Side-chain preferences of a minibinder against an SRPBCC family protein

A tryptophan on a largely hydrophobic helix is the most distinctive residue of the site considered here, on an SRPBCC family protein from Actinomycetota. The site also takes in nearby strands that offer aliphatic side chains and backbone for hydrogen bonding. The binder is a helical miniprotein of 90 residues. All structures and effects described here are computed, and none rests on a binding measurement.

Target sequence: MSEDETEATGSATTVISKPIGEVFDAISDITRMGEWSPECTAGRWIEGADGPAIGAKFEGDNVASMGPITLKKWTTTSEVTEFEPNETFEFMSAGYTRWRYDFIEREGKTVVTESFSYAPYTGWQGFVYGTVMRRHTSMVKGAQATLDHIKEVLES

Starting binder sequence: NDDDFDDLIDMLRTLMDQVRESGEPNAAEQLRIFEELIDAVRNPPPTNEALLRRLAEILEKAKAEEPKSKYLALLAIIIAGLARFIRRQQ

Backbone model:
């Protein structure tokens, strides 16, 4: 869980034609993740949390697939690590992957950047997650797909 | 080491569950091929060369059934990748 130069990272950006408050509120509501995430099918606040705040924890139900074949299903516990209204929403998933959203208002629209970082896989993790599941490529594509779906839902 | 293999075995079992539910007439043969891979991973022969030979045998069985099963097609990819991974550990 440390600095930057040795971590695997990726990001995606989109422009949503909606006010920044609306976009931020939608994305920071993790109970809506199933509406746009290709991987997360449901989200819920846990341990007394009822909304986004630093330290708030949530569970996510996830599926990794290759076409019609399911490779893995799992539930993660995540903790919100940054929450600045209309600026930043960040959480640490399973104590391993940091997911972050940054928001900028430009000309009446919202520019959203979704980014992630994690420690590179080693040993047999490198085979399972790197070679077979193509986890990094899947996460990059998943980040862009998530933003595209959020844009579609919100602008509809 | 054992933790590393658990993730692979869990994925293989997830695939086997889908084979069991598929209704495919050759499901039992497919499951036996999956079980051969799990056994090779859990109880590998003493050398990497012997392990690679066993993986090649399992791969040939999976490829012989590939036109009939998307699960065996994926298994063949997994075995080929595992073989490449093992060769790189030299």
């Amino acid at each position: 869980m440390s600095e930057d130069e040795t971590e695997a990272t990726g990001s995606a950006t989109t422009v949503i034609s909606k006010p920044i408050g609306e976009v931020f509120d939608a994305i920071s509501d993790i109970t809506r993740m199933g509406e746009w995430s290709p991987e997360c099918t449901a989200g819920r606040w846990i341990e007394g949390a009822d909304g986004p705040a630093i330290g708030a924890k949530f569970e996510g139900d996830n599926v990794a697939s290759m076409g019609p074949i399911t490779l893995k299903k799992w539930t993660t516990t995540s903790e919100v690590t940054e929450f600045e209204p209309n600026e930043t929403f960040e959480f640490m998933s399973a104590g391993y992957t940091r997911w972050r959203y940054d928001f900028i208002e430009r000309e009446g629209k919202t520019v959203v950047t979704e980014s992630f970082s994690y420690a590179p896989y080693t040993g047999w993790q490198g085979f399972v997650y790197g070679t077979v599941m193509r986890r990094h490529t899947s996460m990059v594509k998943g980040a862009q797909a998530t933003l595209d779906h959020i844009k579609e839902v919100l602008e509809s | 080491n054992d933790d590393d293999f658990d993730d692979l075995i869990d994925m293989l079992r997830t695939l086997m569950d889908q084979v069991r539910e598929s209704g495919e007439p050759n499901a039992a043969e497919q499951l036996r091929i999956f079980e051969e891979l799990i056994d090779a991973v859990r109880n590998p022969p003493p050398t990497n060369e012997a392990l690679l030979r066993r993986l090649a045998e399992i791969l040939e069985k999976a490829k012989a059934e590939e036109p009939k099963s998307k699960y065996l097609a994926l298994l063949a990819i997994i075995i080929a990748g595992l073989a490449r991974f093992i060769r790189r550990q030299q």

The starting binder meets the target mainly through its first and fourth helices. Its D4, F5, D7, L8, I78, L82 and F85 face the target helix that carries W124, F127 and V132. Its T14, Q18, K70, Y71 and L74 face the target segment from M66 to L71, and its M11 spans both regions. Edits always refer to binder positions.

When Q18->M is put into the binder, predicted affinity falls sharply. Q18, on the first helix, lies against target T70 and hydrogen-bonds to its backbone. Methionine has a similar reach but lacks the amide, so the loss of that bond is a plausible cause, although the variant cannot be placed reliably on the target.

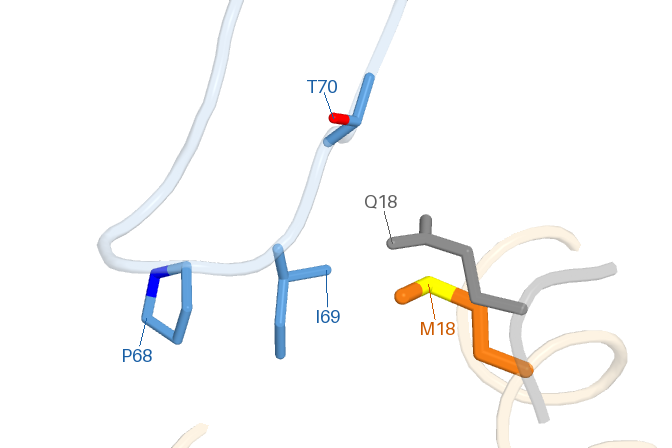
The Q18->M edit beside target P68, I69 and T70, with the old side chain in gray, the new one in orange and target residues in blue. Dashes in these pictures mark polar contacts in a single prediction; the text counts only contacts that most of the models share.

For Q18->L + L74->F + L82->I, the prediction is a large loss in affinity. Besides removing the Q18 amide, this variant reshapes leucines on the fourth helix: L74, which rests on target M66 and I69, and L82, which rests on target W124 and F127. No dependable bound arrangement emerges, and the loss cannot be assigned to any one edit.

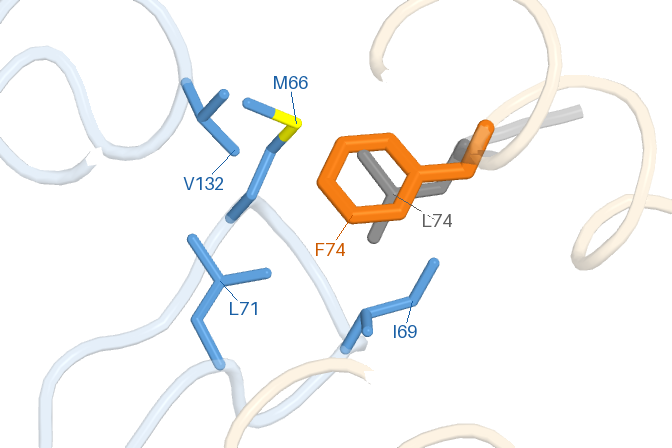
The L74->F edit with target M66, I69, L71 and V132.

The binder bearing M11->W is predicted to engage the target far less tightly than the best design so far, still the starting sequence. M11 reaches from the first helix to both target L71 and V132. A rigid indole probably fits poorly where a flexible chain lay between strand and helix, but its actual contacts are unresolved.

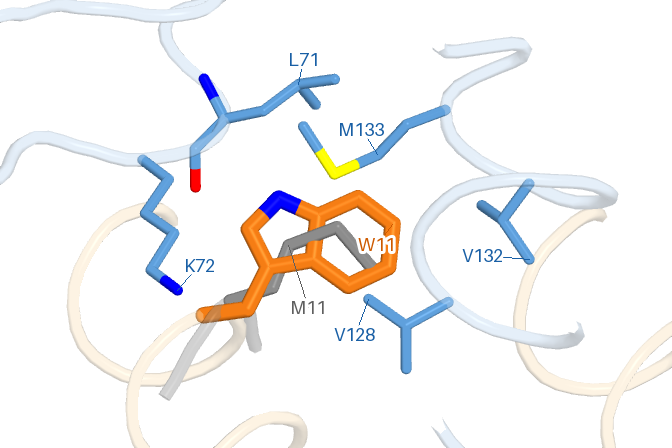
The M11->W edit among target L71, K72, V128, V132 and M133.

With K70->F in the binder, computed affinity drops steeply. Binder K70, on the fourth helix, lies along target P68 and I69, presumably using its aliphatic stem while its charge stays solvated. Phenylalanine offers neither that flexibility nor a polar tip, which may matter here, though the modelled complex is too uncertain to confirm it.

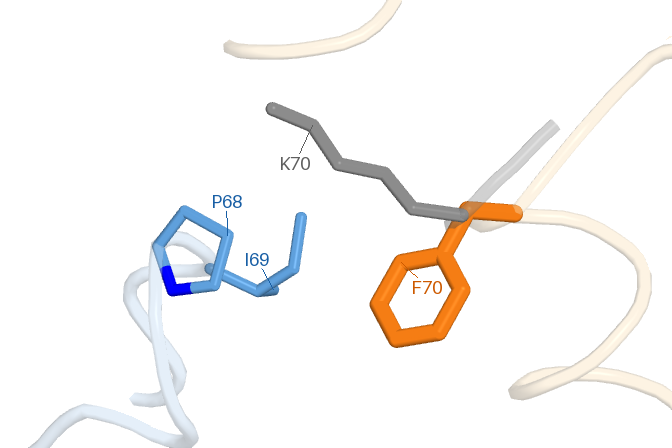
The K70->F edit next to target P68 and I69.

The expected result of G81->I is a loss in affinity. G81, also on the fourth helix, only grazes target F127, and the isoleucine variant has no well-defined placement. A branched side chain may crowd the target helix or the binder's own core, so sparse contact need not mean there is room to fill.

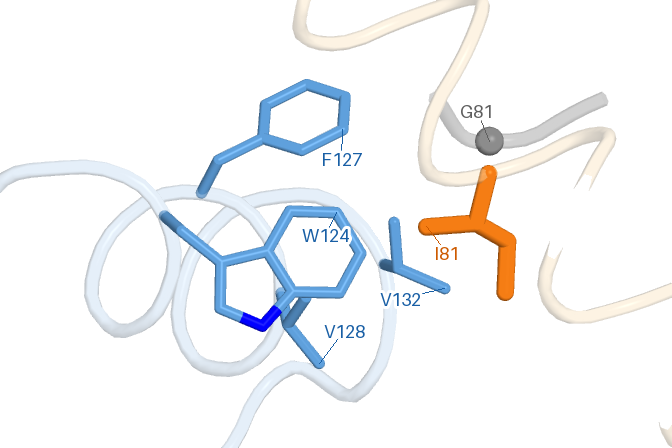
The G81->I edit with target W124, F127, V128 and V132.

A binder carrying K70->H is modelled as binding much more weakly than the best design so far. The lysine's contact with target P68 and I69 gives way to an ill-defined complex. Histidine is smaller and more polar than phenylalanine, so hydrophobicity alone seems not to explain the losses at this position.

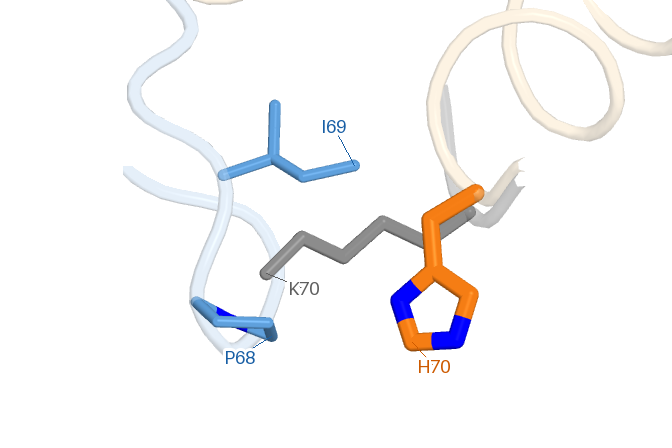
The K70->H edit next to target P68 and I69.

When L15->I is introduced, predicted affinity rises. L15, on the first helix, only brushes target I69, T70 and L71, whereas isoleucine settles against I69 and L71. Because the residues are isomers, the gain probably reflects a shape better matched to these aliphatic strand residues. The edit is carried forward.

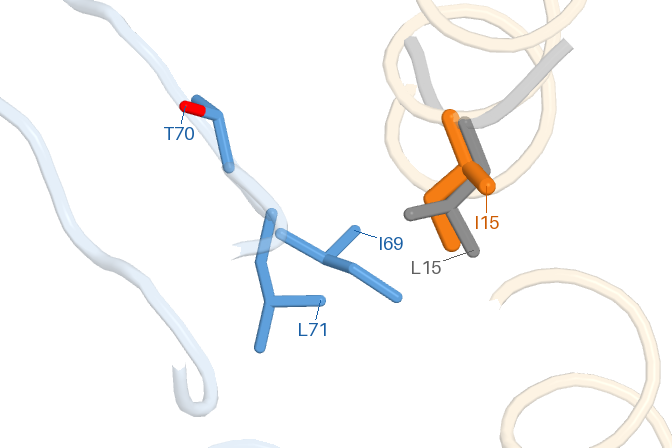
The L15->I edit facing target I69, T70 and L71.

For I15->S + Q18->S + L82->Y, the calculation points to a large loss in affinity. The serines remove the nonpolar contact with target I69 and L71 and the amide that reached target T70, while tyrosine puts a larger, more polar group where leucine met target W124 and F127. Any of these could contribute, and the variant yields no trustworthy complex.

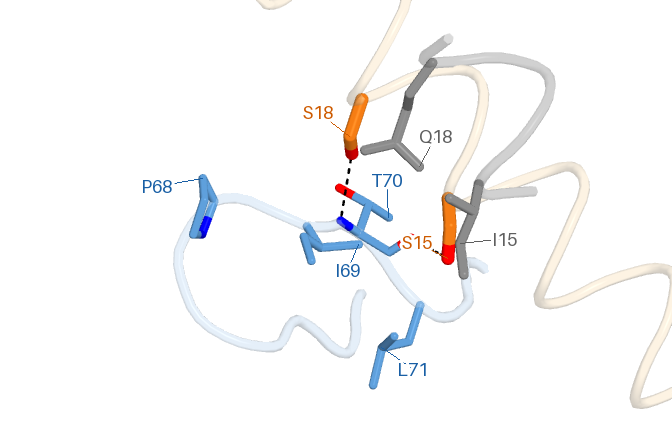
The Q18->S and I15->S edits with target P68, I69, T70 and L71.

The binder bearing K70->W is expected to hold the target less tightly than the best design so far. Where lysine lay against target P68 and I69, tryptophan makes only a glancing contact with I69. The larger side chain thus touches less of the target, consistent with rings being poorly suited to this position.

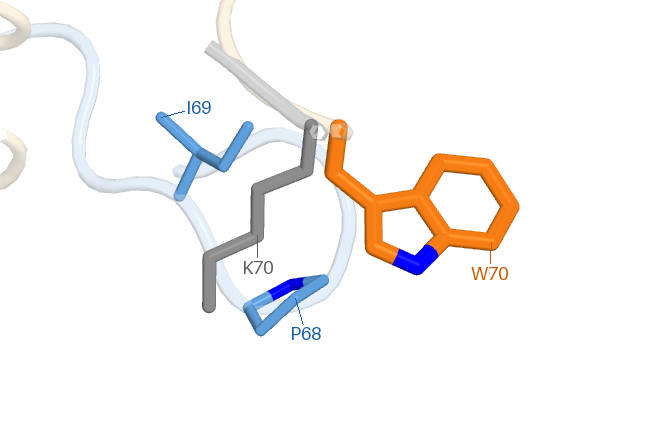
The K70->W edit next to target P68 and I69.

Putting M11->F + Q18->K + K70->P into the binder lowers predicted affinity greatly. The variant stiffens the side chain between target L71 and V132, replaces the amide at target T70 with a charge, and places a proline in the fourth helix by target P68 and I69. Its binding mode is undetermined, and these effects cannot be separated.

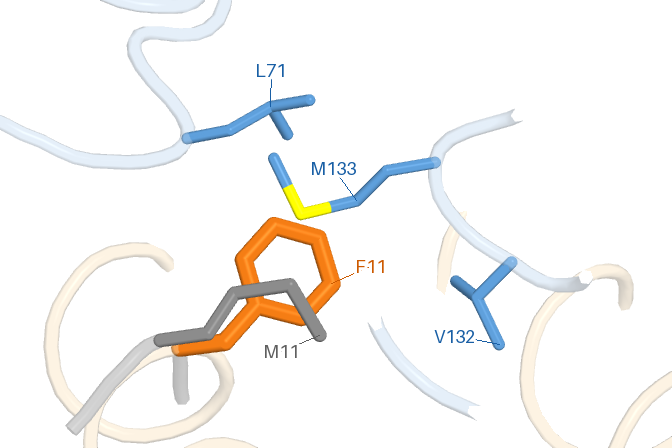
The M11->F edit with target L71, V132 and M133.

The prediction for F5->S is a gain in affinity. Serine, early in the first helix, still touches target W124 as phenylalanine did. Binder D3 now lies against target G123 and W124 and hydrogen-bonds to the W124 backbone, while binder D4 no longer packs against W124 and binder K70 loses target P68 and I69. The smaller side chain may let the binder's N-terminus settle more favorably around the tryptophan. The edit is retained alongside I15.

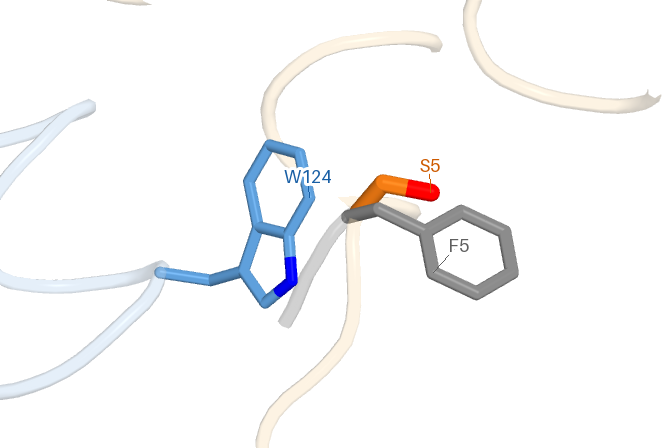
The F5->S edit beside target W124.

A binder with F85->R is computed to engage the target less tightly than the best design so far. F85, on the fourth helix, covers target G123, W124 and F127. Arginine keeps W124 and hydrogen-bonds to the G123 backbone, but gives up F127. Elsewhere, binder L8 gains target W124 and binder I15 loses target L71. The new hydrogen bond apparently does not repay the lost nonpolar packing.

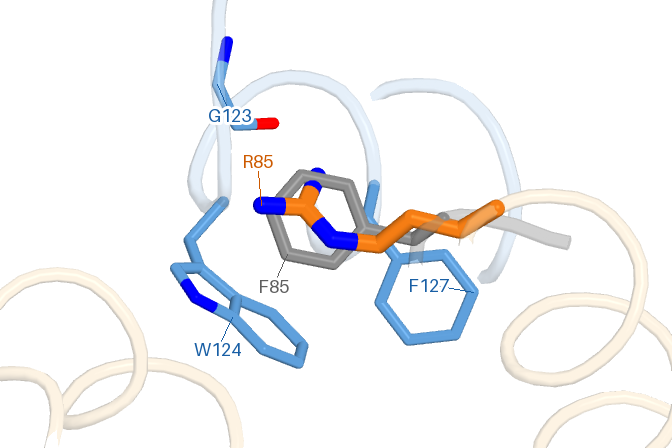
The F85->R edit with target G123, W124 and F127.

When T14->I + I15->M + I77->Y enter the binder together, predicted affinity increases. On the first helix, I14 extends the threonine's contact with target T70 to L71 and K72, while M15 keeps L71 but leaves I69. On the fourth, Y77 trades the isoleucine's contact with target M66 for hydrogen bonds to target R134 and the T131 backbone. Binder K70 regains target P68 and I69, and binder L74 loses target L71. Wider strand coverage and the new polar contacts may both help, but no variant isolates them. All three edits are carried forward.

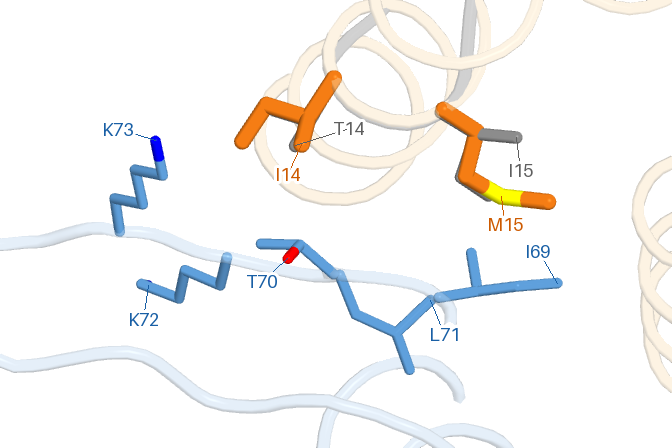
The T14->I and I15->M edits along target I69, T70, L71, K72 and K73.

For S5->L + M11->R + F85->Y, a large loss in affinity is expected. M11 by now sits among target L71, V132 and M133, where a charge would probably be costly to bury. However, leucine also restores bulk beside target W124, and tyrosine adds a hydroxyl to the ring that met target G123, W124 and F127. Without a credible model of the complex, the cause remains open.

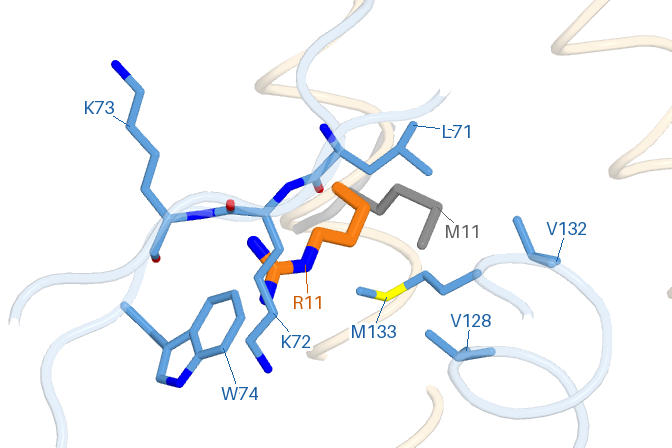
The M11->R edit, overlaid on the earlier design's pose, with target L71, V128, V132 and M133 among the residues drawn.

The binder bearing L74->A is predicted to bind more weakly than the best design so far. Leucine rests on target M66 and I69, which alanine scarcely reaches. Binder M15 and Y77 pick up target I69 and M66, respectively, and at the N-terminus binder D3 loses target G123 and W124 as D4 returns to W124. These shifts seem not to replace the leucine's nonpolar surface, and L74 is kept.

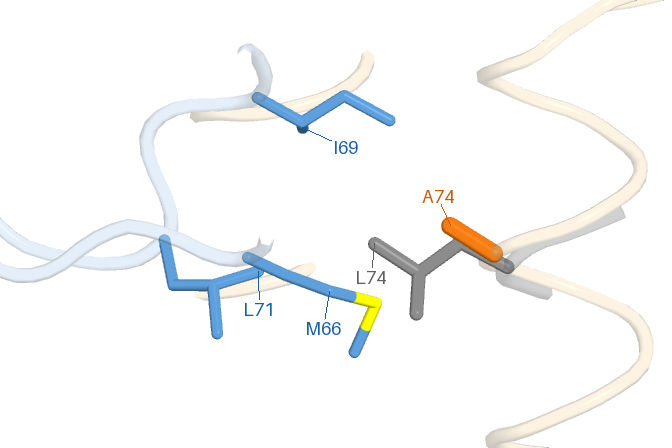
The L74->A edit with target M66, I69 and L71.

The best design overall differs from the start by F5->S + T14->I + L15->M + I77->Y. It is predicted to bind far better than the starting design, and its interface is modelled with confidence.

Final binder sequence: NDDDSDDLIDMLRIMMDQVRESGEPNAAEQLRIFEELIDAVRNPPPTNEALLRRLAEILEKAKAEEPKSKYLALLAYIIAGLARFIRRQQ

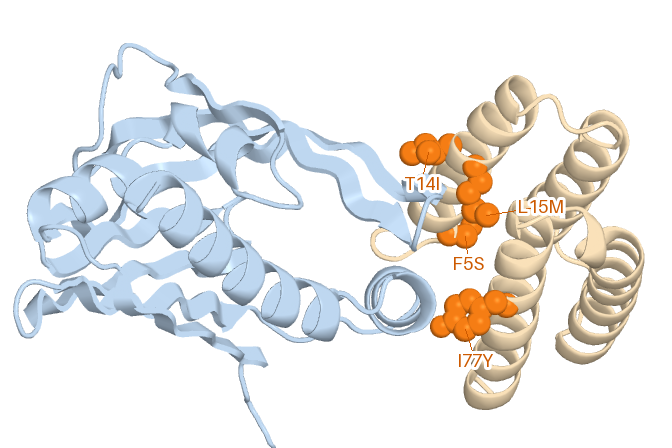
The whole final complex, with the target in pale blue, the binder in pale orange and the side chains that differ from the start as orange spheres.

The predictions favor a binder that covers both the target helix and the neighboring strands with closely fitted nonpolar side chains. On the binder, this means phenylalanine at 85 against target W124 and F127, a flexible methionine at 11 between target L71 and V132, and leucine at 74 on target M66 and I69. Isoleucine at 15 is preferred to leucine, while I14 and M15 are supported only in combination with Y77. Binder D7, L8, Y71, I78 and L82 also line the interface, but none is varied alone.

The favored polar contacts are largely to target backbone: binder Q18 to T70, binder Y77 to T131 (as well as to R134), and binder D3 to W124 and Q125, with a small serine at binder position 5. The predictions disfavor rings in place of binder K70, tryptophan at 11, isoleucine at 81, alanine at 74, arginine at 85 and every tested variant that removes the Q18 amide.